The binder covered a mostly helical surface of an orphan protein from Reinekea, along with an adjoining strand and loops. Every structure here was predicted, and every verdict on binding was computed from those modelled interfaces, not measured.

Target sequence: MNRIGLGSLIMTSVILCACASDPVMETADNETSTPQVPSVIFLQYLNQQAPILICNQDPQVACLNMPTSLCQASVQASAERCGPELLKAWPASFAENQANATRYAQEYRNCLLQDWVDEYGLQTARLEACGIQLPPSSESTP

Starting binder: VSEEEFREFARYLKRQFRRYLRENGLAADSEEAQAYLRIMIDVNMFFAYGEDDDIDFDELKDAILA

Predicted structure:
Amino acid sequence: MNRIGLGSLIMTSVILCACASDPVMETADNETSTPQVPSVIFLQYLNQQAPILICNQDPQVACLNMPTSLCQASVQASAERCGPELLKAWPASFAENQANATRYAQEYRNCLLQDWVDEYGLQTARLEACGIQLPPSSESTP
Amino acid sequence: VSEEEFREFARYLKRQFRRYLRENGLAADSEEAQAYLRIMIDVNMFFAYGEDDDIDFDELKDAILA
Repeated sequence: MNRIGLGSLIMTSVILCACASDPVMETADNETSTPQVPSVIFLQYLNQQAPILICNQDPQVACLNMPTSLCQASVQASAERCGPELLKAWPASFAENQANATRYAQEYRNCLLQDWVDEYGLQTARLEACGIQLPPSSESTP
Repeated sequence: VSEEEFREFARYLKRQFRRYLRENGLAADSEEAQAYLRIMIDVNMFFAYGEDDDIDFDELKDAILA
């Protein structure tokens, strides 16, 4: 009588859920709602690309008027100090979505810029003149 | 984003992705390679364009894989 609707939905569901694989019994044991990104892999990508991403593509960093070679060397040095600290603060993995990628990329960028303040004497007033507002450091007060 | 800027961006990412595949002995359609590609796209979009959604993720992915 009204079973025709169920047959249509089943066919449509199979096609629309190609990634979900509804007839695969073994898939039920692998309940992953969202793929996971290992934080080490994410950090590796950032470290590899950061000289270009920070020094060549970031307009607020461009405002600082650093020579490109100095900027890229500074990014590499700061990344060596930031990586271990970020990994301690980051979960071992996180859900793969744009919000998380943005959050952790922004935390990475903030750590590098804060390291420039701490290790290279970059003045916070110069950052602010270029529109860069770093979050307050909870460890900062001597 | 202009058409020329989009093509340069996609070409740059395509070169980086192909290098990654070669260095790791991966097929482009493998699960590991696809996960890396999504990271690559998200990170590069963030730094190049910030929180602005000028570029469609799927369009860029298709251009990189073409």

The first mutant put arginine in place of Met45, in the binder's second helix. The starting design had no reliable placement on the target, so the methionine had no known partners. With the swap, engagement was predicted to be enhanced, and this became the best design so far. Arg45 only brushed the target's Gln98, too little to explain the gain.

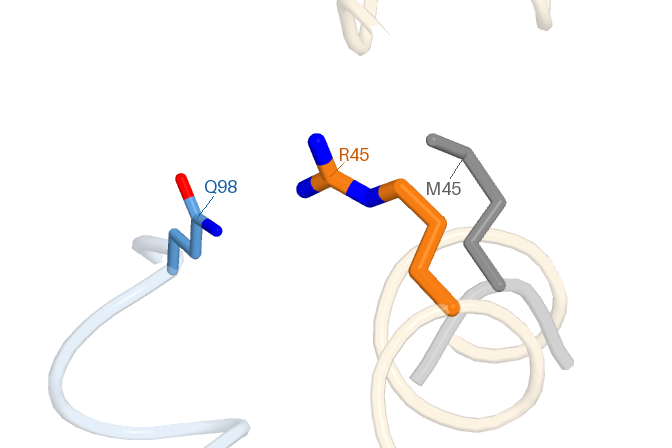
Arginine in place of Met45 beside the target's Gln98, with the old side chain gray, the new one orange and target residues blue. Throughout, dashed lines are the polar contacts of just the one model drawn; a bond that most other predictions lack is treated as absent in the text.

Next came tryptophan in place of the binder's Phe46, which lay against the target's Thr102, Ala105, Gln106 and Arg109. After this swap, the binder was predicted to bind far more loosely. It no longer docked convincingly, perhaps because the double ring was too large for that site.

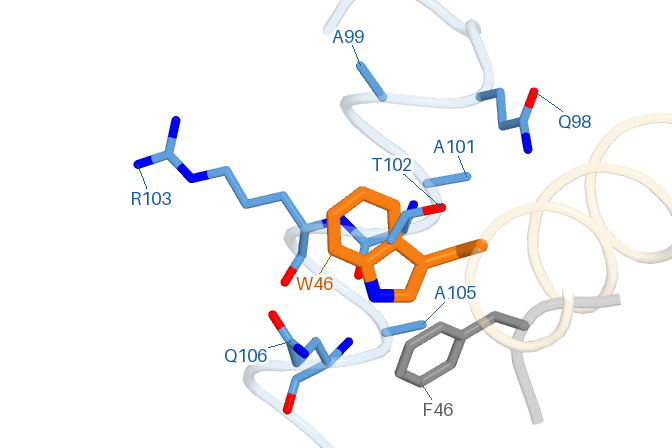
Tryptophan in place of Phe46, overlaid on the earlier pose near the target's Thr102, Ala105 and Gln106.

One mutant combined leucine in place of Val43, glutamate in place of Asn44 and alanine in place of Phe46. Val43 had nestled among the target's Phe42, Tyr45, Leu46 and Leu53, Asn44 had hydrogen-bonded to its Tyr45, and Phe46 had covered its Ala105 region. The target was expected to be held far more weakly, and no dependable complex emerged. Losing the ring could have left a cavity, though any of the swaps might have been responsible.

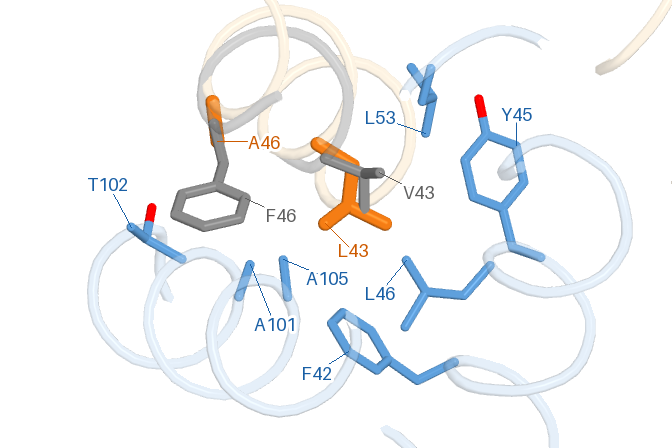
Leucine in place of Val43 and alanine in place of Phe46, with the target's Phe42, Tyr45, Leu53 and Ala105.

Arginine in place of Tyr12 was paired with glutamine in place of Asp42. The binder's first-helix Tyr12 had grazed the target's Ile52 and Gln57, while Asp42 had rested on its Ala101. Predicted engagement was roughly preserved, and neither swap was kept. Arg12 still skimmed the target's Gln57, and Gln42 reached Gln98 as well as Ala101, suggesting some tolerance at both positions.

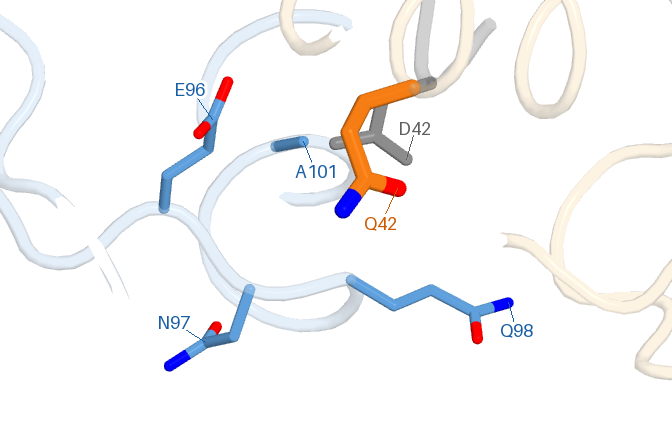
Glutamine in place of Asp42, near the target's Gln98 and Ala101.

Another mutant carried serine in place of Ala35, glutamine in place of Arg38 and isoleucine in place of Val43. Ala35 had lightly touched the target's Glu96, Arg38 had formed a salt bridge with it, and Val43 had sat in the hydrophobic patch. After these swaps, modelled binding was much looser, with no trustworthy placement. The lost charge or the extra bulk at 43 might have mattered, but neither was isolated.

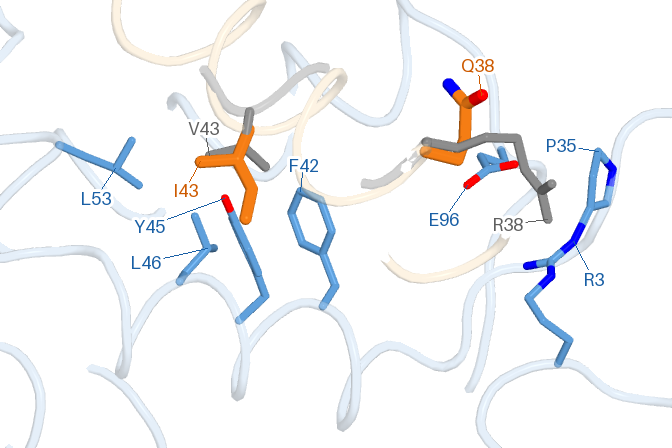
Isoleucine in place of Val43 and glutamine in place of Arg38, overlaid on the earlier pose near the target's Phe42, Tyr45 and Glu96.

Glycine in place of Gln16, phenylalanine in place of Arg38 and arginine in place of Phe46 came together. The old residues had, respectively, grazed the target's Gln49, paired with its Glu96 and lain beside its Arg109. The predicted hold on the target was far weaker, and the docking became uncertain. Arg46 might have repelled the target's Arg109, and glycine can destabilize a helix, but the causes could not be separated.

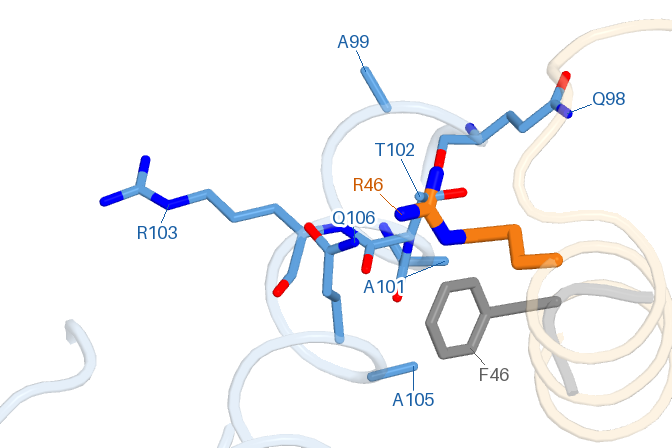
Arginine in place of Phe46, overlaid on the earlier pose near the target's Thr102, Ala105 and Gln106.

Isoleucine in place of Asn44 changed the binder residue that hydrogen-bonded to the target's Tyr45. Engagement was predicted to be severely impaired, with no settled pose. Isoleucine's side chain cannot make that bond, which may have helped position the helix.

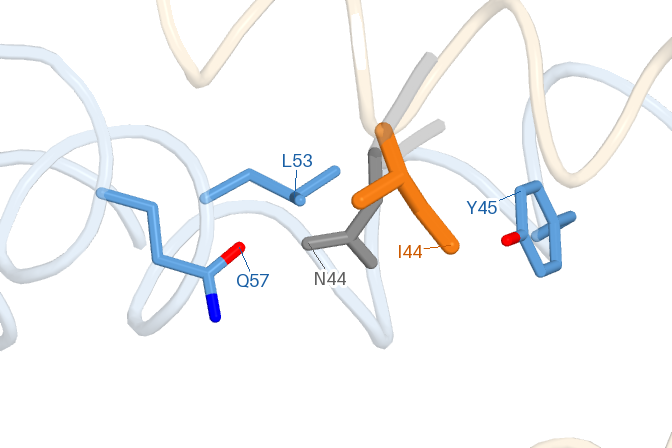
Isoleucine in place of Asn44, near the target's Tyr45, Leu53 and Gln57.

The next mutant had arginine in place of Ala35, which had skimmed the target's Glu96, and glutamate in place of Lys61, a third-helix residue with no steady target contact. After these swaps, the binder was predicted to bind tighter, and both were carried forward. Arg35 lightly touched the target's Pro38, Ile41 and Glu96, while Glu61 found no lasting partner. Longer reach or a positive charge near Glu96 may have helped, though neither swap was tested alone.

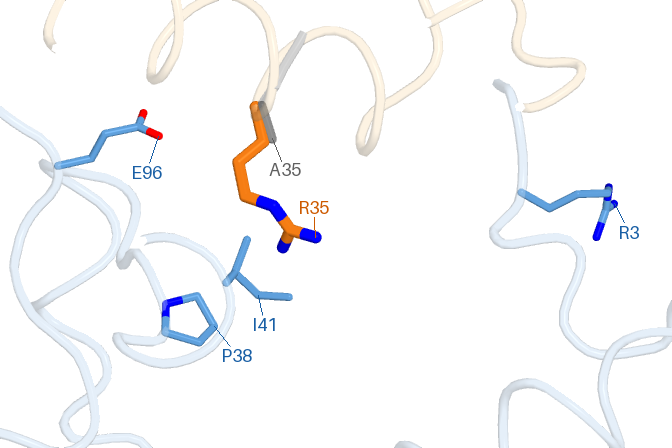
Arginine in place of Ala35, near the target's Pro38, Ile41 and Glu96.

Leucine in place of Met40 altered a binder side chain that leaned on the target's Tyr45. The target was expected to be held much more weakly, and the binder lost its defined position. Both residues are hydrophobic, and the contacts did not explain so large a drop.

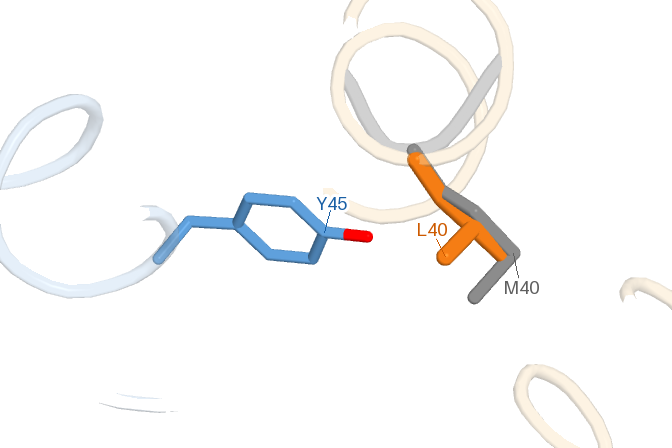
Leucine in place of Met40, overlaid on the earlier pose beside the target's Tyr45.

Glutamine in place of Asp42, whose partner was the target's Ala101, was then tried alone. Computed engagement was about the same, so the swap was not kept. Gln42 met the target's Asn97, Gln98 and Ala101, with a backbone hydrogen bond to Gln98. The binder's Arg45 also bonded to Gln98 and its Ile39 reached the target's Val37, but its Val43 left the target's Leu53, which may have offset these gains.

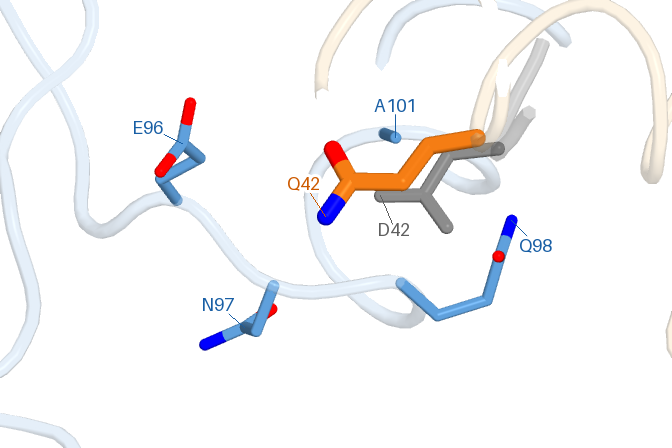
Glutamine in place of Asp42, near the target's Asn97, Gln98 and Ala101.

A further mutant combined phenylalanine in place of Ile39, alanine in place of Val43 and asparagine in place of Ala48. Ile39 and Val43 had shared the target's Phe42 and Tyr45, while Ala48 had brushed its Gln57 and Pro59. After these swaps, the binder was expected to bind far more loosely, and no credible complex formed. Enlarging one hydrophobic side chain while shrinking its neighbour may have spoiled the fit.

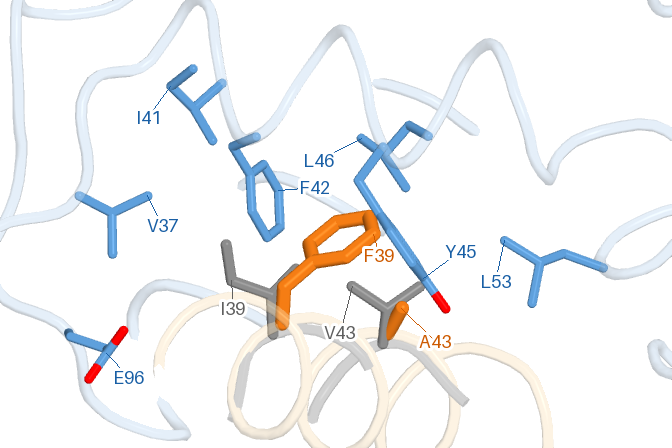
Phenylalanine in place of Ile39 and alanine in place of Val43, overlaid on the earlier pose near the target's Phe42, Tyr45 and Leu46.

Leucine in place of Met40 was joined by proline in place of Glu51 and glutamate in place of Asp58. Met40 had contacted the target's Tyr45 and the loop residue Glu51 its Thr102, while Asp58 had no regular partner. The predicted hold was weaker. The binder adopted a different pose, with Leu40 against the target's Tyr120 and neither Pro51 nor Glu58 steadily engaged. Proline might have reshaped the loop, but the cause was unresolved.

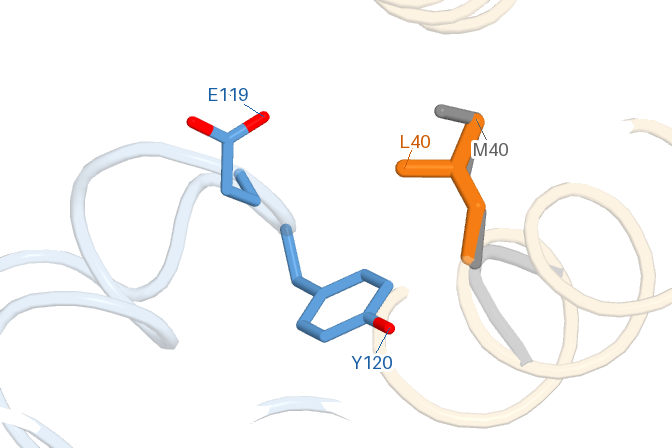
Leucine in place of Met40, with the old binder overlaid on the new pose near the target's Glu119 and Tyr120.

Phenylalanine in place of Arg38 was tested alone, at the position that made the salt bridge to the target's Glu96. Engagement was predicted to be greatly enhanced, making this the best design so far. The ring lay against the target's Val37, Glu96, Asn97 and Ala101. The binder's Arg35, Ile39 and Asp42 also settled onto the target's Pro38, Val37 and Gln98, respectively. Broad packing was apparently worth more than an ion pair that water could compete for.

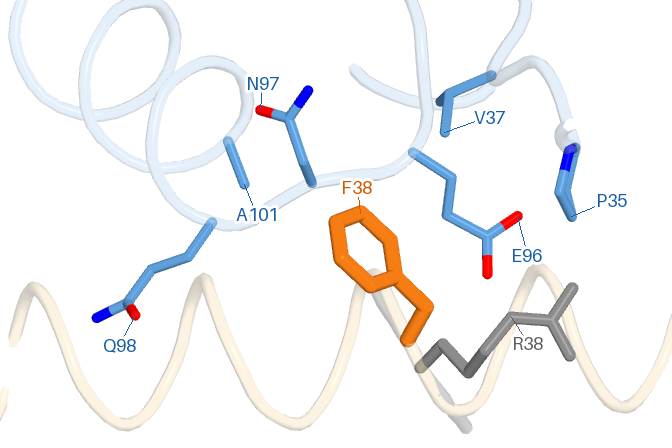
Phenylalanine in place of Arg38, among the target's Val37, Glu96, Asn97 and Ala101.

Aspartate in place of Arg45 accompanied methionine in place of Phe47. Arg45 had grazed the target's Gln98, and Phe47 had pressed against its Leu46, Leu53, Ile54 and Arg109. After these swaps, expected binding was much looser, without a reliable pose. Either the reversed charge or the missing ring could have been the cause.

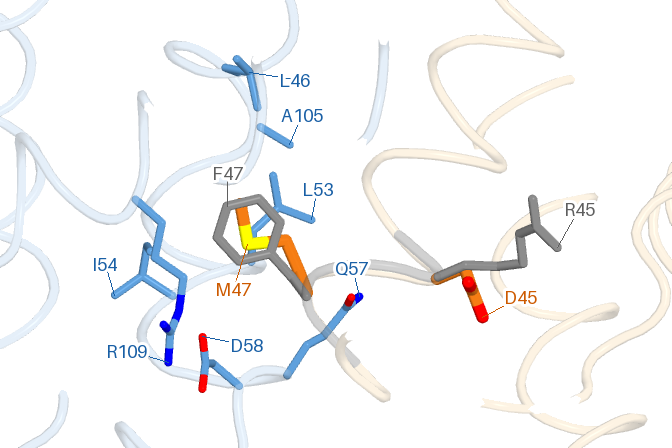
Methionine in place of Phe47 and aspartate in place of Arg45, overlaid on the earlier pose near the target's Leu46, Leu53, Ile54 and Arg109.

Then came leucine in place of Phe38, which spanned the target's Val37, Glu96, Asn97 and Ala101. The target was predicted to be held far more weakly. Leu38 kept only Glu96, the binder's Gln16 lost its hydrogen bond and packing with the target's Tyr45, and Val43 parted from the target's Leu53. Hydrophobicity alone seemed insufficient without the ring's breadth.

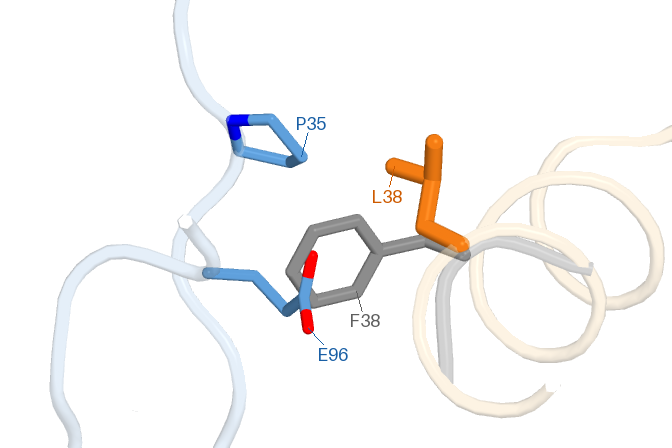
Leucine in place of Phe38, with the old binder overlaid on the new pose near the target's Pro35 and Glu96.

Arginine in place of Phe47 changed the side chain facing the target's Leu46, Leu53, Ile54 and Arg109. Modelled engagement was badly impaired, and the binder could not be placed with confidence. A positive charge probably suited neither the hydrophobic residues nor the neighbouring arginine.

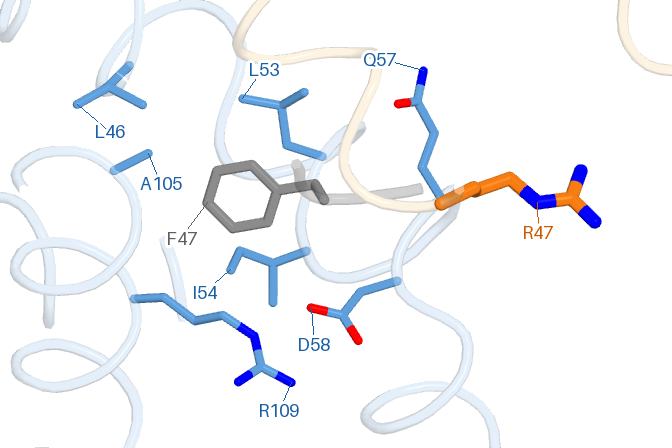
Arginine in place of Phe47, overlaid on the earlier pose near the target's Leu46, Leu53, Ile54 and Arg109.

Tyrosine in place of Phe9 was combined with asparagine in place of Phe38. Phe9 had just reached the target's Gln57, whereas Phe38 had filled the space between its Val37 and Ala101. After these swaps, the binder was predicted to bind far more loosely, with no convincing pose. Given the leucine result, losing the ring at 38 was the likelier cause, though Tyr9 could have contributed.

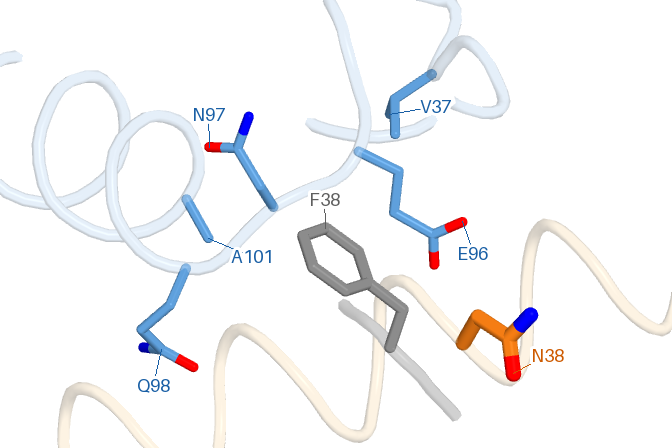
Asparagine in place of Phe38, near the target's Val37, Glu96, Asn97 and Ala101.

Another mutant had tyrosine in place of Arg45, which lightly touched the target's Gln98. The expected hold on the target was weaker. Tyr45 of the binder made no lasting contact. Its Phe57 gained the target's Gln98, but its Gln16 and Val43 lost their packing with the target's Tyr45 and Leu53. Since methionine had also fared worse here, arginine's charge or long polar reach may have mattered.

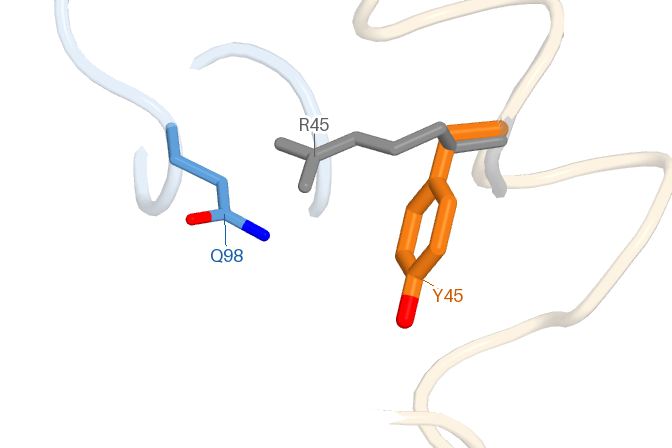
Tyrosine in place of Arg45, near the target's Gln98.

Leucine in place of Met40, glutamine in place of Asp42 and serine in place of Asp56 were combined. Met40 had rested on the target's Tyr45 and Asp42 on its Gln98 and Ala101, while the loop residue Asp56 had no steady partner. Engagement was predicted to be enhanced, and all three were kept. Leu40 merely brushed the target's Tyr45, Gln42 retained both partners, and Ser56 stayed unengaged. The binder's Arg45 gained a hydrogen bond to the target's Gln98, while Gln16 lost the target's Tyr45. Removing two negative charges may have helped, but no swap could take the credit: alone in an earlier design, Leu40 had been harmful and Gln42 neutral.

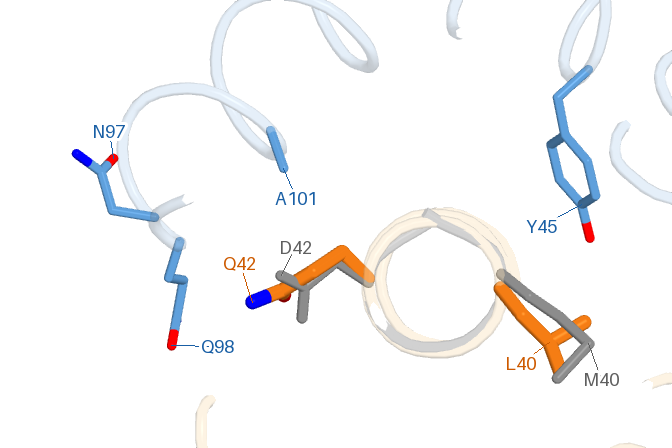
Glutamine in place of Asp42 and leucine in place of Met40, near the target's Tyr45, Gln98 and Ala101.

That mutant was the best overall, with a confidently modelled interface and far better predicted binding than the start. It carried Arg35, Phe38, Leu40, Gln42, Arg45, Ser56 and Glu61.

Final binder: VSEEEFREFARYLKRQFRRYLRENGLAADSEEAQRYLFILIQVNRFFAYGEDDDISFDELEDAILA

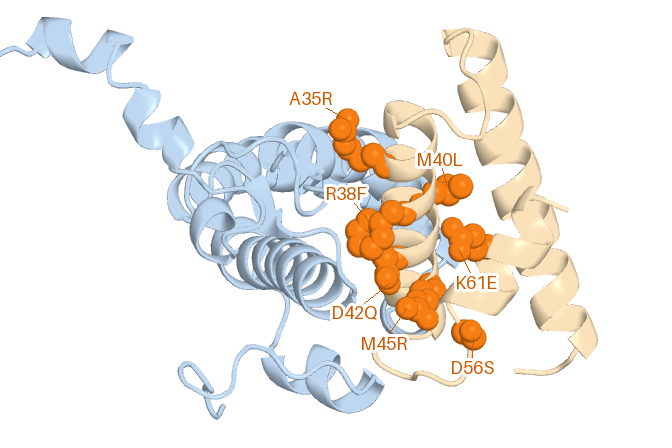
The final complex, with the target pale blue, the binder pale orange and side chains that differ from the start as orange spheres.

The predictions favored a binder whose second helix carried the interface. They favored phenylalanine at 38 between the target's Val37 and Ala101, at 46 over its Thr102 and Ala105, and at 47 against its Leu46, Leu53 and Ile54. The binder's Tyr36, Ile39 and Val43 completed the packing around the target's Tyr45, although Tyr36 was never varied and the other two changed only in combinations. Among polar residues, the models favored Asn44, bonded to the target's Tyr45 and Gln57, and Arg45, bonded to its Gln98. Arg35, lying on the target's Pro38, came with a gain, and position 42 accepted aspartate or glutamine. The swaps to avoid, by these predictions, were leucine or a return to arginine at 38, isoleucine at 44, tyrosine at 45, tryptophan at 46 and arginine at 47. Leucine at 40 was favored only in the right company.